# Fitting a helical minibinder to a DUF1311 domain-containing protein

This site on a DUF1311 domain-containing protein from Pseudomonadota mixes hydrophobic side chains with charged and polar ones, mostly along helices. A binder must cover the oily patches while offering partners to the polar groups that it shields from water. Here a 64-residue minibinder meets that surface with two helices.

Target sequence: MNARDSTCRNIVVTAELVQCLNQALKASDTKLNQTYAQVKSLLSPEDRRALTHAQQLWIQYRDANCKAEYNLYGGGSGGPPTHLACLEAETRARDASLKRSFGWLQEKAGS

Starting binder: DDDDADWMLYQLESFERLYQMRLDGLKRRLRRVSSGSDEGRDIRAQIKNFESFIAEVREEIRQQ

Computed backbone of the complex, before any changes:
């Protein structure tokens, strides 16, 4: 469920929805950056560079995917909130993916 | 470290481009709507939002 259907679901004025969705995107981005930093701290320098490359590719995927989705929905006056909602949802999905793929590293670090 | 800084800058520059693209589209649409309409007022409010988002991200870029 994206922020448009949860945190921001009762907002009917589009400019207010844009503000709410941008705030949700920033929150998801902060969480993703925290997860990414935690995972990198447990990796060798070589493995960190590989993960950094994967994150750069993920940004390209996110941007392309959300543009493709935005274009299908017409791109009219409601386009910006649709685009922000897509970016937010993809960011939350990437956070979950990093935790799924690398969360075991934190368990092995102990304490 | 250098890879962390590079990734953060890459991400911030991506947000700047995305915000600018939305701002440009809103300005184009504004020319097609009545200036006194509800849609026109909403578009101008969205323009102010994206101008603020761009200013914030540009400041973060300068701090890198």
């Amino acid at each position: 469920m994206n922020a448009r259907d949860s945190t921001c679901r009762n907002i009917v004025v589009t400019a207010e929805l844009v503000q709410c969705l941008n705030q949700a995107l920033k929150a998801s981005d902060t969480k993703l950056n925290q997860t990414y930093a935690q995972v990198k701290s447990l990796l060798s320098p070589e493995d960190r560079r590989a993960l950094t490359h994967a994150q750069q590719l993920w940004i390209q995927y996110r941007d392309a995917n959300c543009k493709a989705e935005y274009n299908l929905y017409g791109g009219g006056s409601g386009g910006p909130p649709t685009h922000l909602a897509c970016l937010e949802a993809e960011t939350r999905a990437r956070d979950a993916s990093l935790k799924r793929s690398f969360g075991w590293l934190q368990e092995k670090a102990g304490s | 470290d250098d890879d962390d800084a590079d990734w953060m800058l890459y991400q911030l520059e991506s947000f700047e481009r995305l915000y600018q693209m939305r701002l440009d589209g809103l300005k184009r649409r504004l020319r097609r709507v009545s200036s006194g309409s509800d849609e026109g007022r909403d578009i101008r409010a969205q323009i102010k939002n994206f101008e603020s988002f761009i200013a914030e991200v540009r400041e973060e870029i300068r701090q890198q």

Every target-binder structure here is modelled, and every outcome is a prediction drawn from those models, not a measurement. Each variant is made from and compared with the parent sequence, meaning the best design so far. All changes are in the binder.

## p.Leu18Gln

Problem: Binder Leu18, in helix 1, rests against target Asp63, His83 and Leu87. Does p.Leu18Gln leave the target bound more firmly?

Solution: No, less firmly, the model predicts, so leucine stays. Glutamine still meets target Asp63 and hydrogen-bonds to His83, but loses Leu87. In this parent sequence, the polar bond may not repay the lost hydrophobic contact.

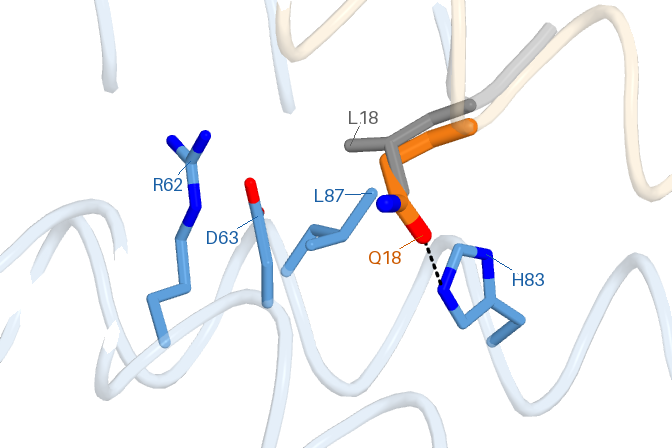
Binder p.Leu18Gln, with the old side chain in gray, the new in orange, and target Arg62, Asp63, His83 and Leu87 in blue. Throughout, dashed lines are the polar contacts of just the one model drawn; the text counts only contacts that most of the models share.

## p.Phe50Leu

Problem: Binder Phe50, in helix 2, lies against target Val18 and Pro80. If p.Phe50Leu were made, would binding suffer?

Solution: Yes, predicted binding would suffer greatly, and the change is dropped. The variant cannot be placed reliably on the target. Leucine is hydrophobic too, but may be too small to replace the broad ring.

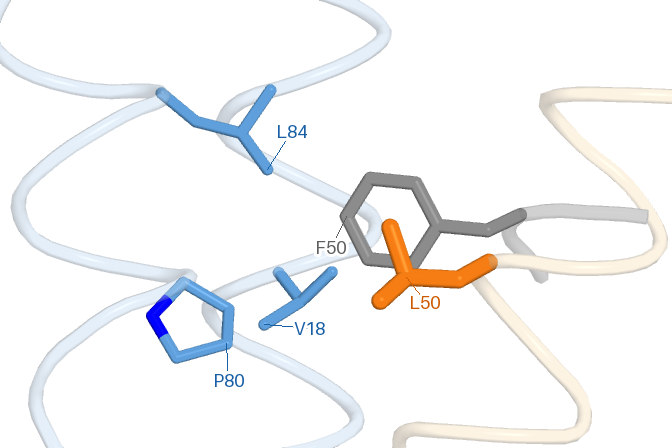
Binder p.Phe50Leu beside target Val18, Pro80 and Leu84.

## p.Glu39Asn and p.Phe53Tyr

Problem: In helix 2, binder Glu39 grazes target Ser77, while binder Phe53 covers target Val18, Gln19 and Asn22. Is binding diminished with p.Glu39Asn and p.Phe53Tyr?

Solution: No, predicted binding is essentially undiminished, though neither change is kept. Asparagine makes no lasting contact, and tyrosine retains target Val18 and Asn22. Preserving the aromatic ring plausibly preserves the packing that matters.

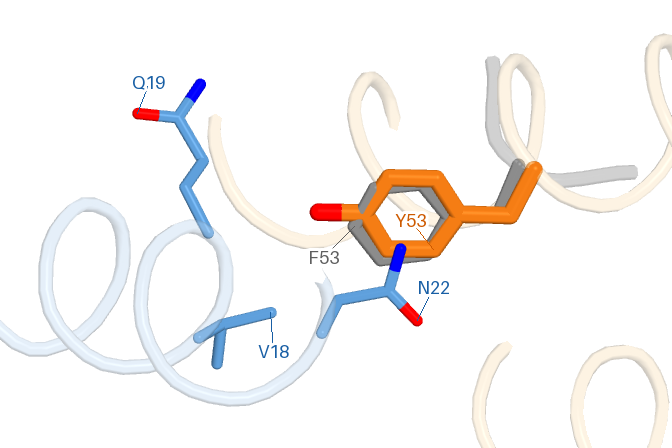
Binder p.Phe53Tyr with target Val18, Gln19 and Asn22.

## p.Gln46Phe

Problem: Binder Gln46, in helix 2, sits against target Ala15 and Val18. Does p.Gln46Phe favour binding or disfavour it?

Solution: It disfavours predicted binding, so glutamine stays. The ring reaches target Thr14, Val18, Ser77 and Pro80, and binder Asp42 gains a hydrogen bond to that serine. However, binder Arg22 and Leu26 lose target Pro80, and the arginine stops packing against target His83. The rigid ring may crowd helix 1 away.

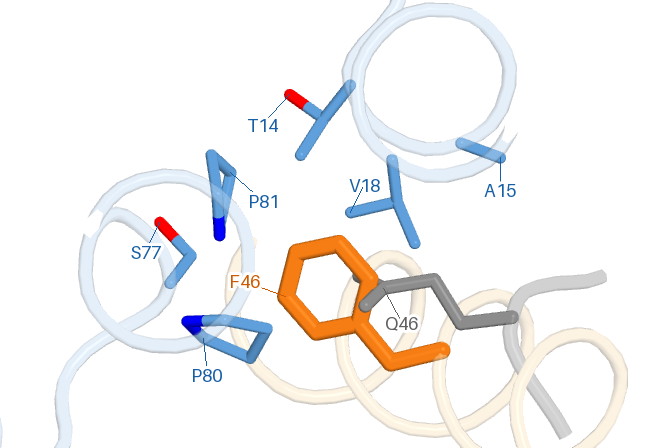
Binder p.Gln46Phe among target Thr14, Ala15, Val18, Ser77 and Pro80.

## p.Phe53Met

Problem: Binder Phe53 spans target Val18, Gln19 and Asn22. Would ordering p.Phe53Met give me a better binder?

Solution: No, a far worse binder is predicted, and phenylalanine stays. Methionine touches target Asn22 and Leu84 but leaves Val18 and Gln19, while binder Arg22 loses target Pro80. A flexible chain probably cannot supply the flat face that phenylalanine and tyrosine share.

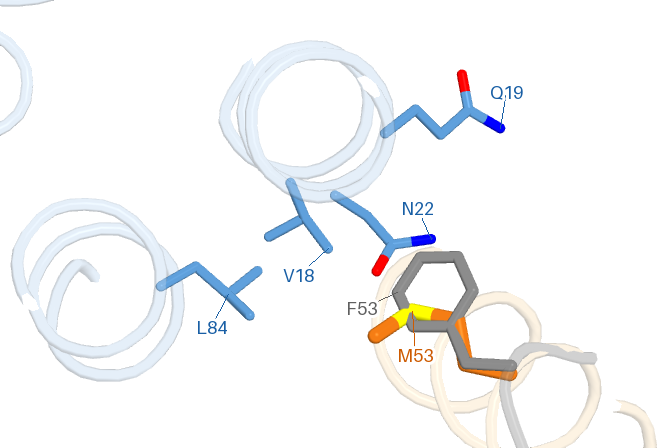
Binder p.Phe53Met with target Val18, Gln19, Asn22 and Leu84.

## p.Leu26Met

Problem: Binder Leu26, in helix 1, leans on target Pro80. I'm curious: does p.Leu26Met leave the target held more firmly?

Solution: No, far less firmly in the prediction, so the change is discarded. Methionine only brushes target Pro80, and binder Gln46 loses target Val18. These small shifts do not explain so large a setback.

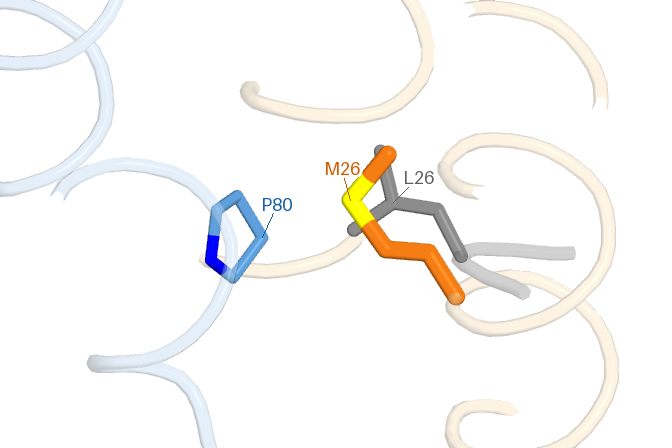
Binder p.Leu26Met next to target Pro80.

## p.Arg29His

Problem: Binder Arg29, in helix 1, skims the target loop at Gly76 and Ser77. If p.Arg29His were made, would binding suffer?

Solution: No, it is expected to hold about steady, and the parent sequence stands. Histidine lightly touches target Gly75, Gly76 and Ser77. Neither side chain seems engaged enough to contribute much.

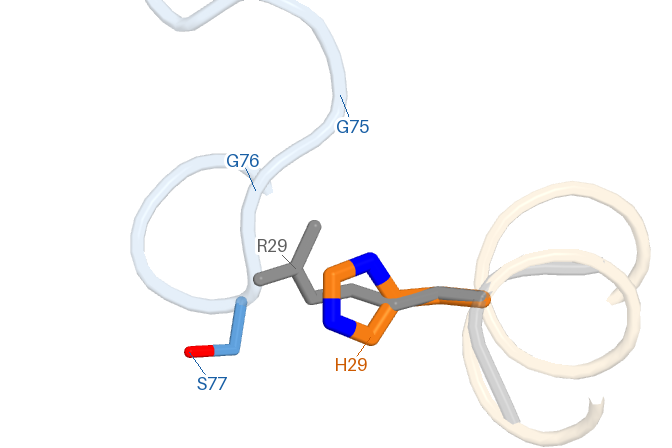
Binder p.Arg29His near target Gly75, Gly76 and Ser77.

## p.Asp4Glu

Problem: Binder Asp4, early in helix 1, forms a salt bridge with target Lys40. Is binding diminished in the p.Asp4Glu variant?

Solution: No, computed binding is about the same, and aspartate stays. Glutamate makes only glancing contact with target Lys40, while binder Met8 gains target Asn33. The bridge may be worth little, as is common where water competes for charges.

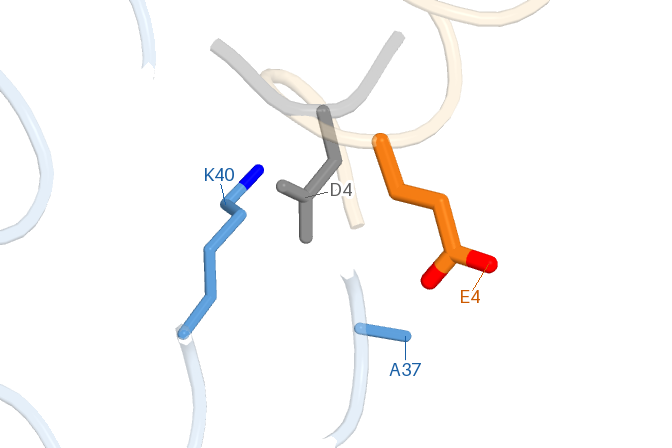
Binder p.Asp4Glu with target Ala37 and Lys40.

## p.Ser14Tyr and p.Phe53Arg

Problem: Binder Ser14, in helix 1, hydrogen-bonds to target Arg62 and Asp63; binder Phe53 covers target Val18, Gln19 and Asn22. Does pairing p.Ser14Tyr with p.Phe53Arg favour binding or disfavour it?

Solution: It strongly disfavours predicted binding, and both are dropped. Tyrosine presses against target Asp63 and Leu87 without serine's hydrogen bonds. Arginine meets target Asn22 and Lys26, bringing positive charges together. Binder Leu18, Tyr19 and Arg22 also lose interactions. Crowding, repulsion and the missing ring at position 53 could all contribute.

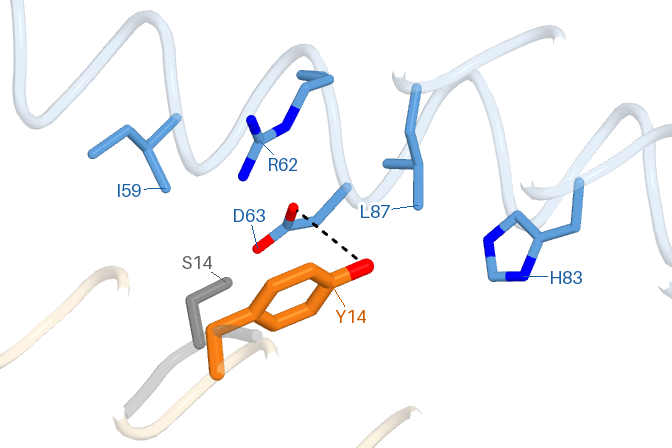
Binder p.Ser14Tyr among target Ile59, Arg62, Asp63, His83 and Leu87.

## p.Gln11Asn and p.Leu18Lys

Problem: Binder Gln11, in helix 1, hydrogen-bonds to target Asp29 and touches Ile59; binder Leu18 meets target Asp63, His83 and Leu87. Would ordering p.Gln11Asn with p.Leu18Lys give me a better binder?

Solution: No, a much worse binder is expected, so neither is kept. No dependable bound arrangement emerges. Asparagine may fall short of target Asp29, or lysine may bury a charge near target Leu87, but their effects cannot be separated.

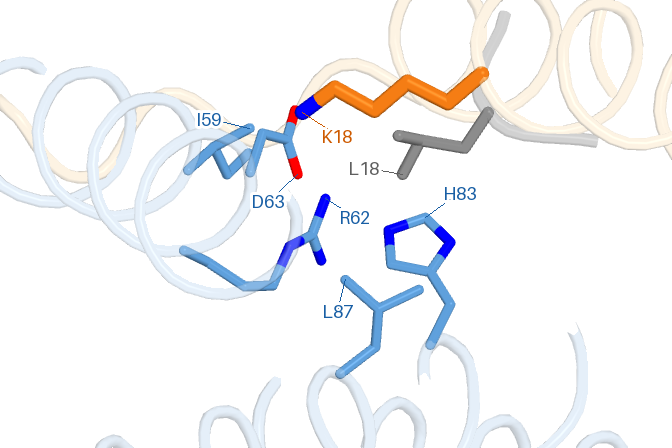
Binder p.Leu18Lys, overlaid on the parent sequence's pose, with target Asp63, His83 and Leu87.

## p.Phe53Leu and p.Glu56Arg

Problem: In helix 2, binder Phe53 contacts target Val18, Gln19 and Asn22, and binder Glu56 forms a salt bridge with target Lys26. Do p.Phe53Leu and p.Glu56Arg leave the target bound more firmly?

Solution: No, much less firmly by prediction, and the pair is set aside. The binder's placement becomes uncertain. Removing the ring and reversing the charge opposite target Lys26 are both plausible causes.

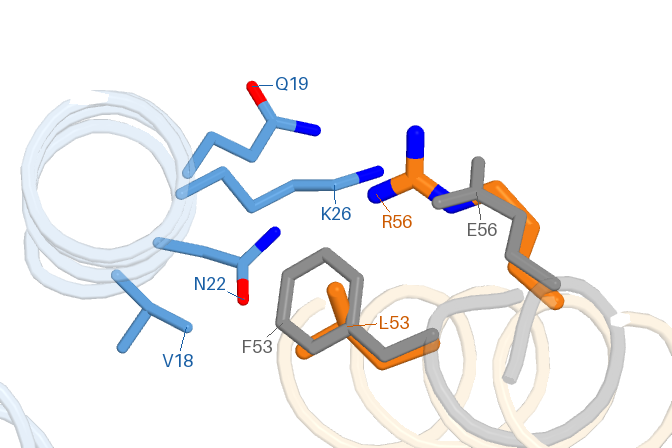
Binder p.Phe53Leu and p.Glu56Arg with target Val18, Gln19, Asn22 and Lys26.

## p.Arg22Lys and p.Phe53Ile

Problem: Binder Arg22, in helix 1, lies against target Tyr70, Pro80 and His83, hydrogen-bonding to the histidine. Binder Phe53 covers target Val18, Gln19 and Asn22. If p.Arg22Lys and p.Phe53Ile were made, would binding suffer?

Solution: Yes, modelled binding would suffer badly, so neither carries forward. The complex is too uncertain to show contacts. Losing the ring fits the other setbacks at position 53, although lysine may share responsibility.

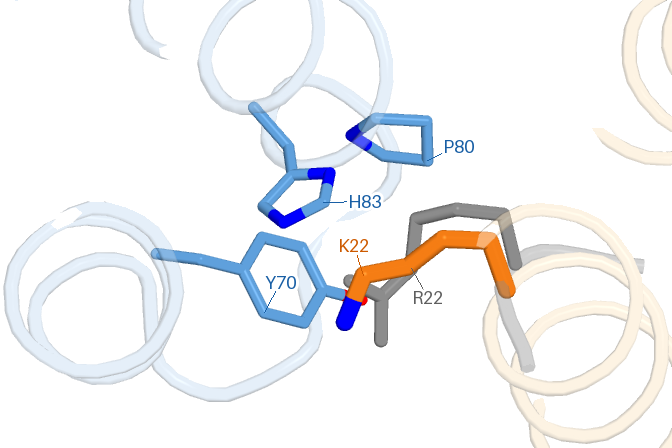
Binder p.Arg22Lys beside target Tyr70, Pro80 and His83.

## p.Gln11Arg and p.Phe15Tyr

Problem: Binder Gln11 hydrogen-bonds to target Asp29 and touches Ile59. One helical turn along, binder Phe15 rests on target Leu25 and Asp29. Is binding diminished with p.Gln11Arg and p.Phe15Tyr?

Solution: No; predicted binding is enhanced, and this variant becomes the parent sequence. Arginine forms a salt bridge with target Asp29 while retaining Ile59. Tyrosine preserves the ring's contacts and adds hydrogen bonds to target Asp29 and Arg62. Binder Asp4 also gains a hydrogen bond to target Tyr36 and packing against Lys40. Both changes seem to give charged target groups better partners without sacrificing packing, though neither can be credited alone.

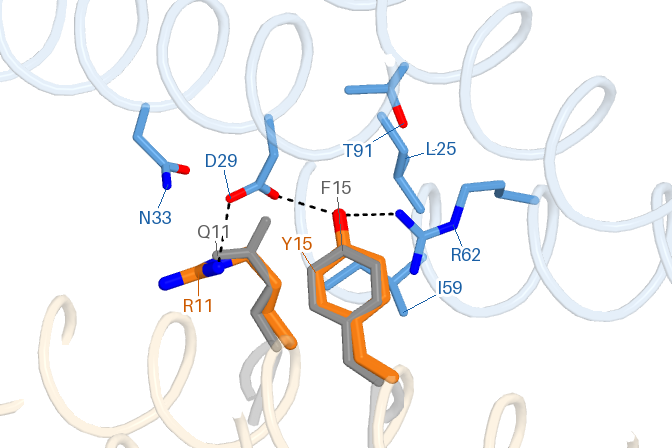
Binder p.Gln11Arg and p.Phe15Tyr among target Leu25, Asp29, Asn33, Ile59 and Arg62.

## p.Leu26Tyr

Problem: Binder Leu26 still rests on target Pro80. Does p.Leu26Tyr favour binding or disfavour it?

Solution: Neither, the prediction suggests, so leucine stays. Tyrosine scarcely touches target Pro80, and binder Trp7, Leu18 and Asp42 lose interactions. Methionine also loosens the proline contact yet fares far worse in the earlier parent sequence; the contacts do not explain the difference.

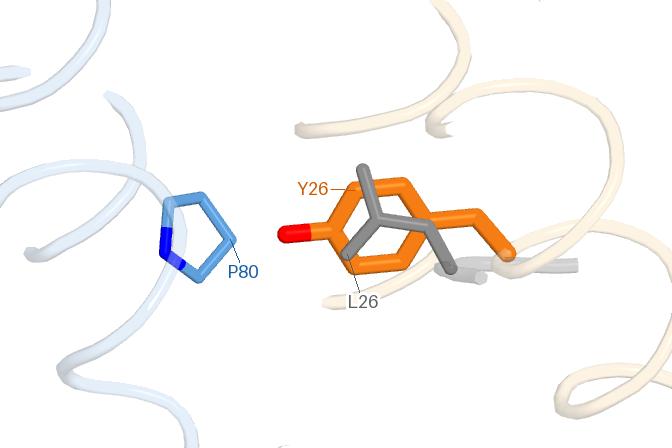
Binder p.Leu26Tyr next to target Pro80.

## p.Arg22Val

Problem: Binder Arg22 contacts target Tyr70, Pro80 and His83, now hydrogen-bonding to the tyrosine. Would ordering p.Arg22Val give me a better binder?

Solution: Yes, a better binder is predicted, and valine joins the parent sequence. It touches the same target residues without the hydrogen bond. Binder Tyr10 gains contact with target Gln56 and a hydrogen bond to Gln60, and binder Arg11 reaches target Asn33. Meanwhile, binder Asp4 loses its bond to target Tyr36, and binder Gln46 loses target Val18. A compact hydrophobic group may suit this cluster of rings better than a long, charged chain that is costly to immobilise.

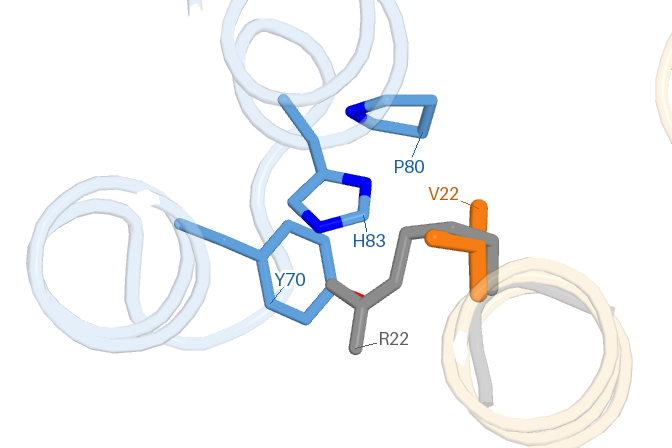
Binder p.Arg22Val with target Tyr70, Pro80 and His83.

## p.Leu18Gln

Problem: Binder Leu18 still meets target Asp63, His83 and Leu87. Does p.Leu18Gln leave the target bound more firmly than the current parent sequence does?

Solution: No, about as firmly in the model, and leucine stays. Glutamine again loses target Leu87, but now hydrogen-bonds to both Asp63 and His83, while binder Ser14 gains a bond to target Arg62. This fuller polar network may offset the lost packing, which suggests that a change's cost depends on the surrounding sequence.

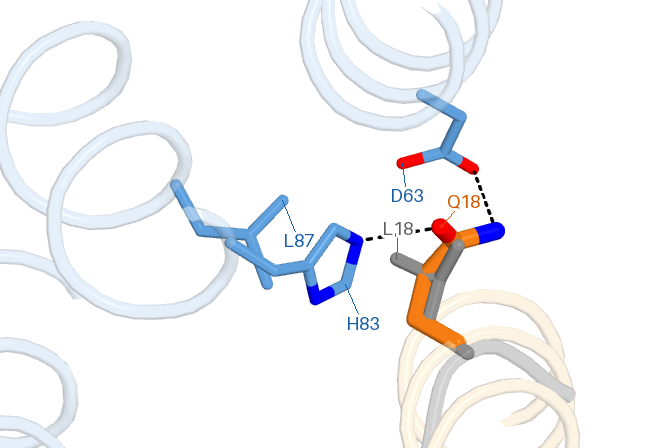
Binder p.Leu18Gln beside target Asp63, His83 and Leu87.

## p.Asp4Ser and p.Gln46Met

Problem: Binder Asp4 forms a salt bridge with target Lys40, and binder Gln46 now touches target Thr14 and Ala15. If p.Asp4Ser and p.Gln46Met were made, would binding suffer?

Solution: No, predicted binding would hold roughly steady; neither is adopted. Serine hydrogen-bonds to target Lys40, and methionine adds target Val18, Ser77 and Pro80 to glutamine's contacts. Binder Asn49 gains target Val18, while binder Arg29 loses target Ser77. Gains and losses may cancel, or each may be small.

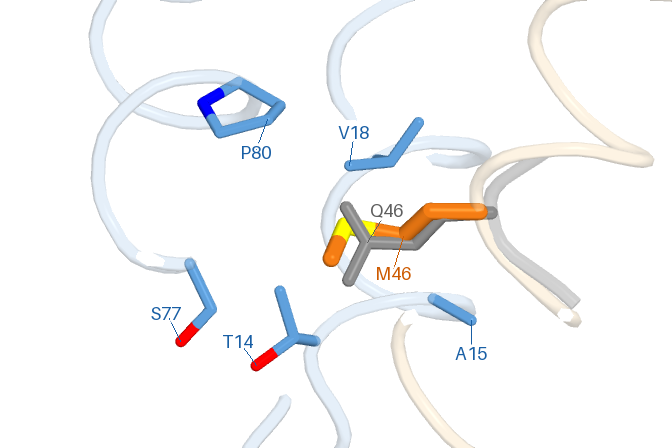
Binder p.Gln46Met among target Thr14, Ala15, Val18, Ser77 and Pro80.

## p.Leu18Gln and p.Gln46Met

Problem: Binder Leu18 contacts target Asp63, His83 and Leu87, and binder Gln46 contacts target Thr14 and Ala15. Is binding diminished with p.Leu18Gln and p.Gln46Met?

Solution: No, computed binding is essentially undiminished, and the parent sequence stands. Glutamine hydrogen-bonds to target Asp63 and His83 but loses Leu87; methionine again extends to target Val18, Ser77 and Pro80. Flexible methionine may fit where phenylalanine crowds, yet its extra contacts bring no evident benefit in either pairing.

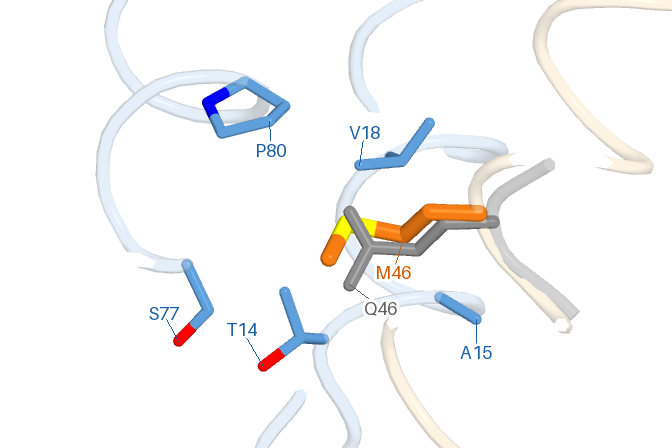
Binder p.Gln46Met with target Thr14, Ala15, Val18, Ser77 and Pro80.

## The resulting design

The best design carries p.Gln11Arg, p.Phe15Tyr and p.Arg22Val, and is predicted to bind far better than the starting binder, with a confidently modelled interface.

Final binder: DDDDADWMLYRLESYERLYQMVLDGLKRRLRRVSSGSDEGRDIRAQIKNFESFIAEVREEIRQQ

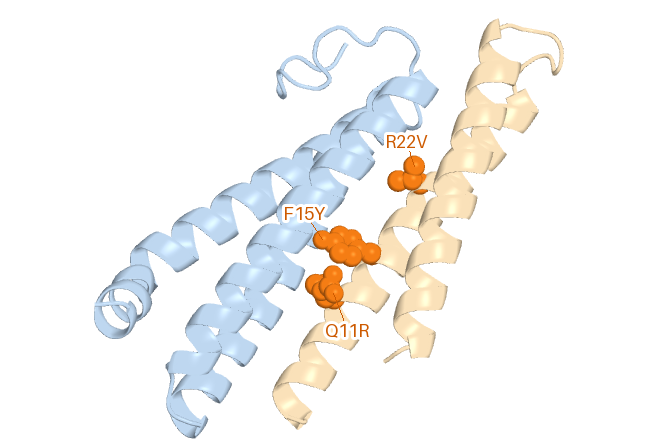
The whole final complex, with the target in pale blue, the binder in pale orange and side chains that differ from the start as orange spheres.

## What this target wants from a binder

Along binder helix 1, the predictions favour Arg11 and Tyr15 together, combining packing with polar bonds around target Asp29 and Arg62. They favour compact, hydrophobic Val22 against target Tyr70, Pro80 and His83. Leucine is the dependable choice at binder positions 18 and 26, although later parent sequences tolerate glutamine and tyrosine, respectively. Binder Trp7 and Tyr10 also line the interface around target Ile59, but are untested.

Along binder helix 2, the predictions favour phenylalanine at position 50 and an aromatic ring at 53, both covering target Val18. Binder positions 4, 29 and 39 appear more permissive, and 46 accepts glutamine or methionine.

The predictions argue against leucine at binder position 50, non-aromatic residues at 53, methionine at 26 and phenylalanine at 46. Binder Asn11, Tyr14, Lys18, Lys22 and Arg56 also warrant caution, though each appears only in a paired change.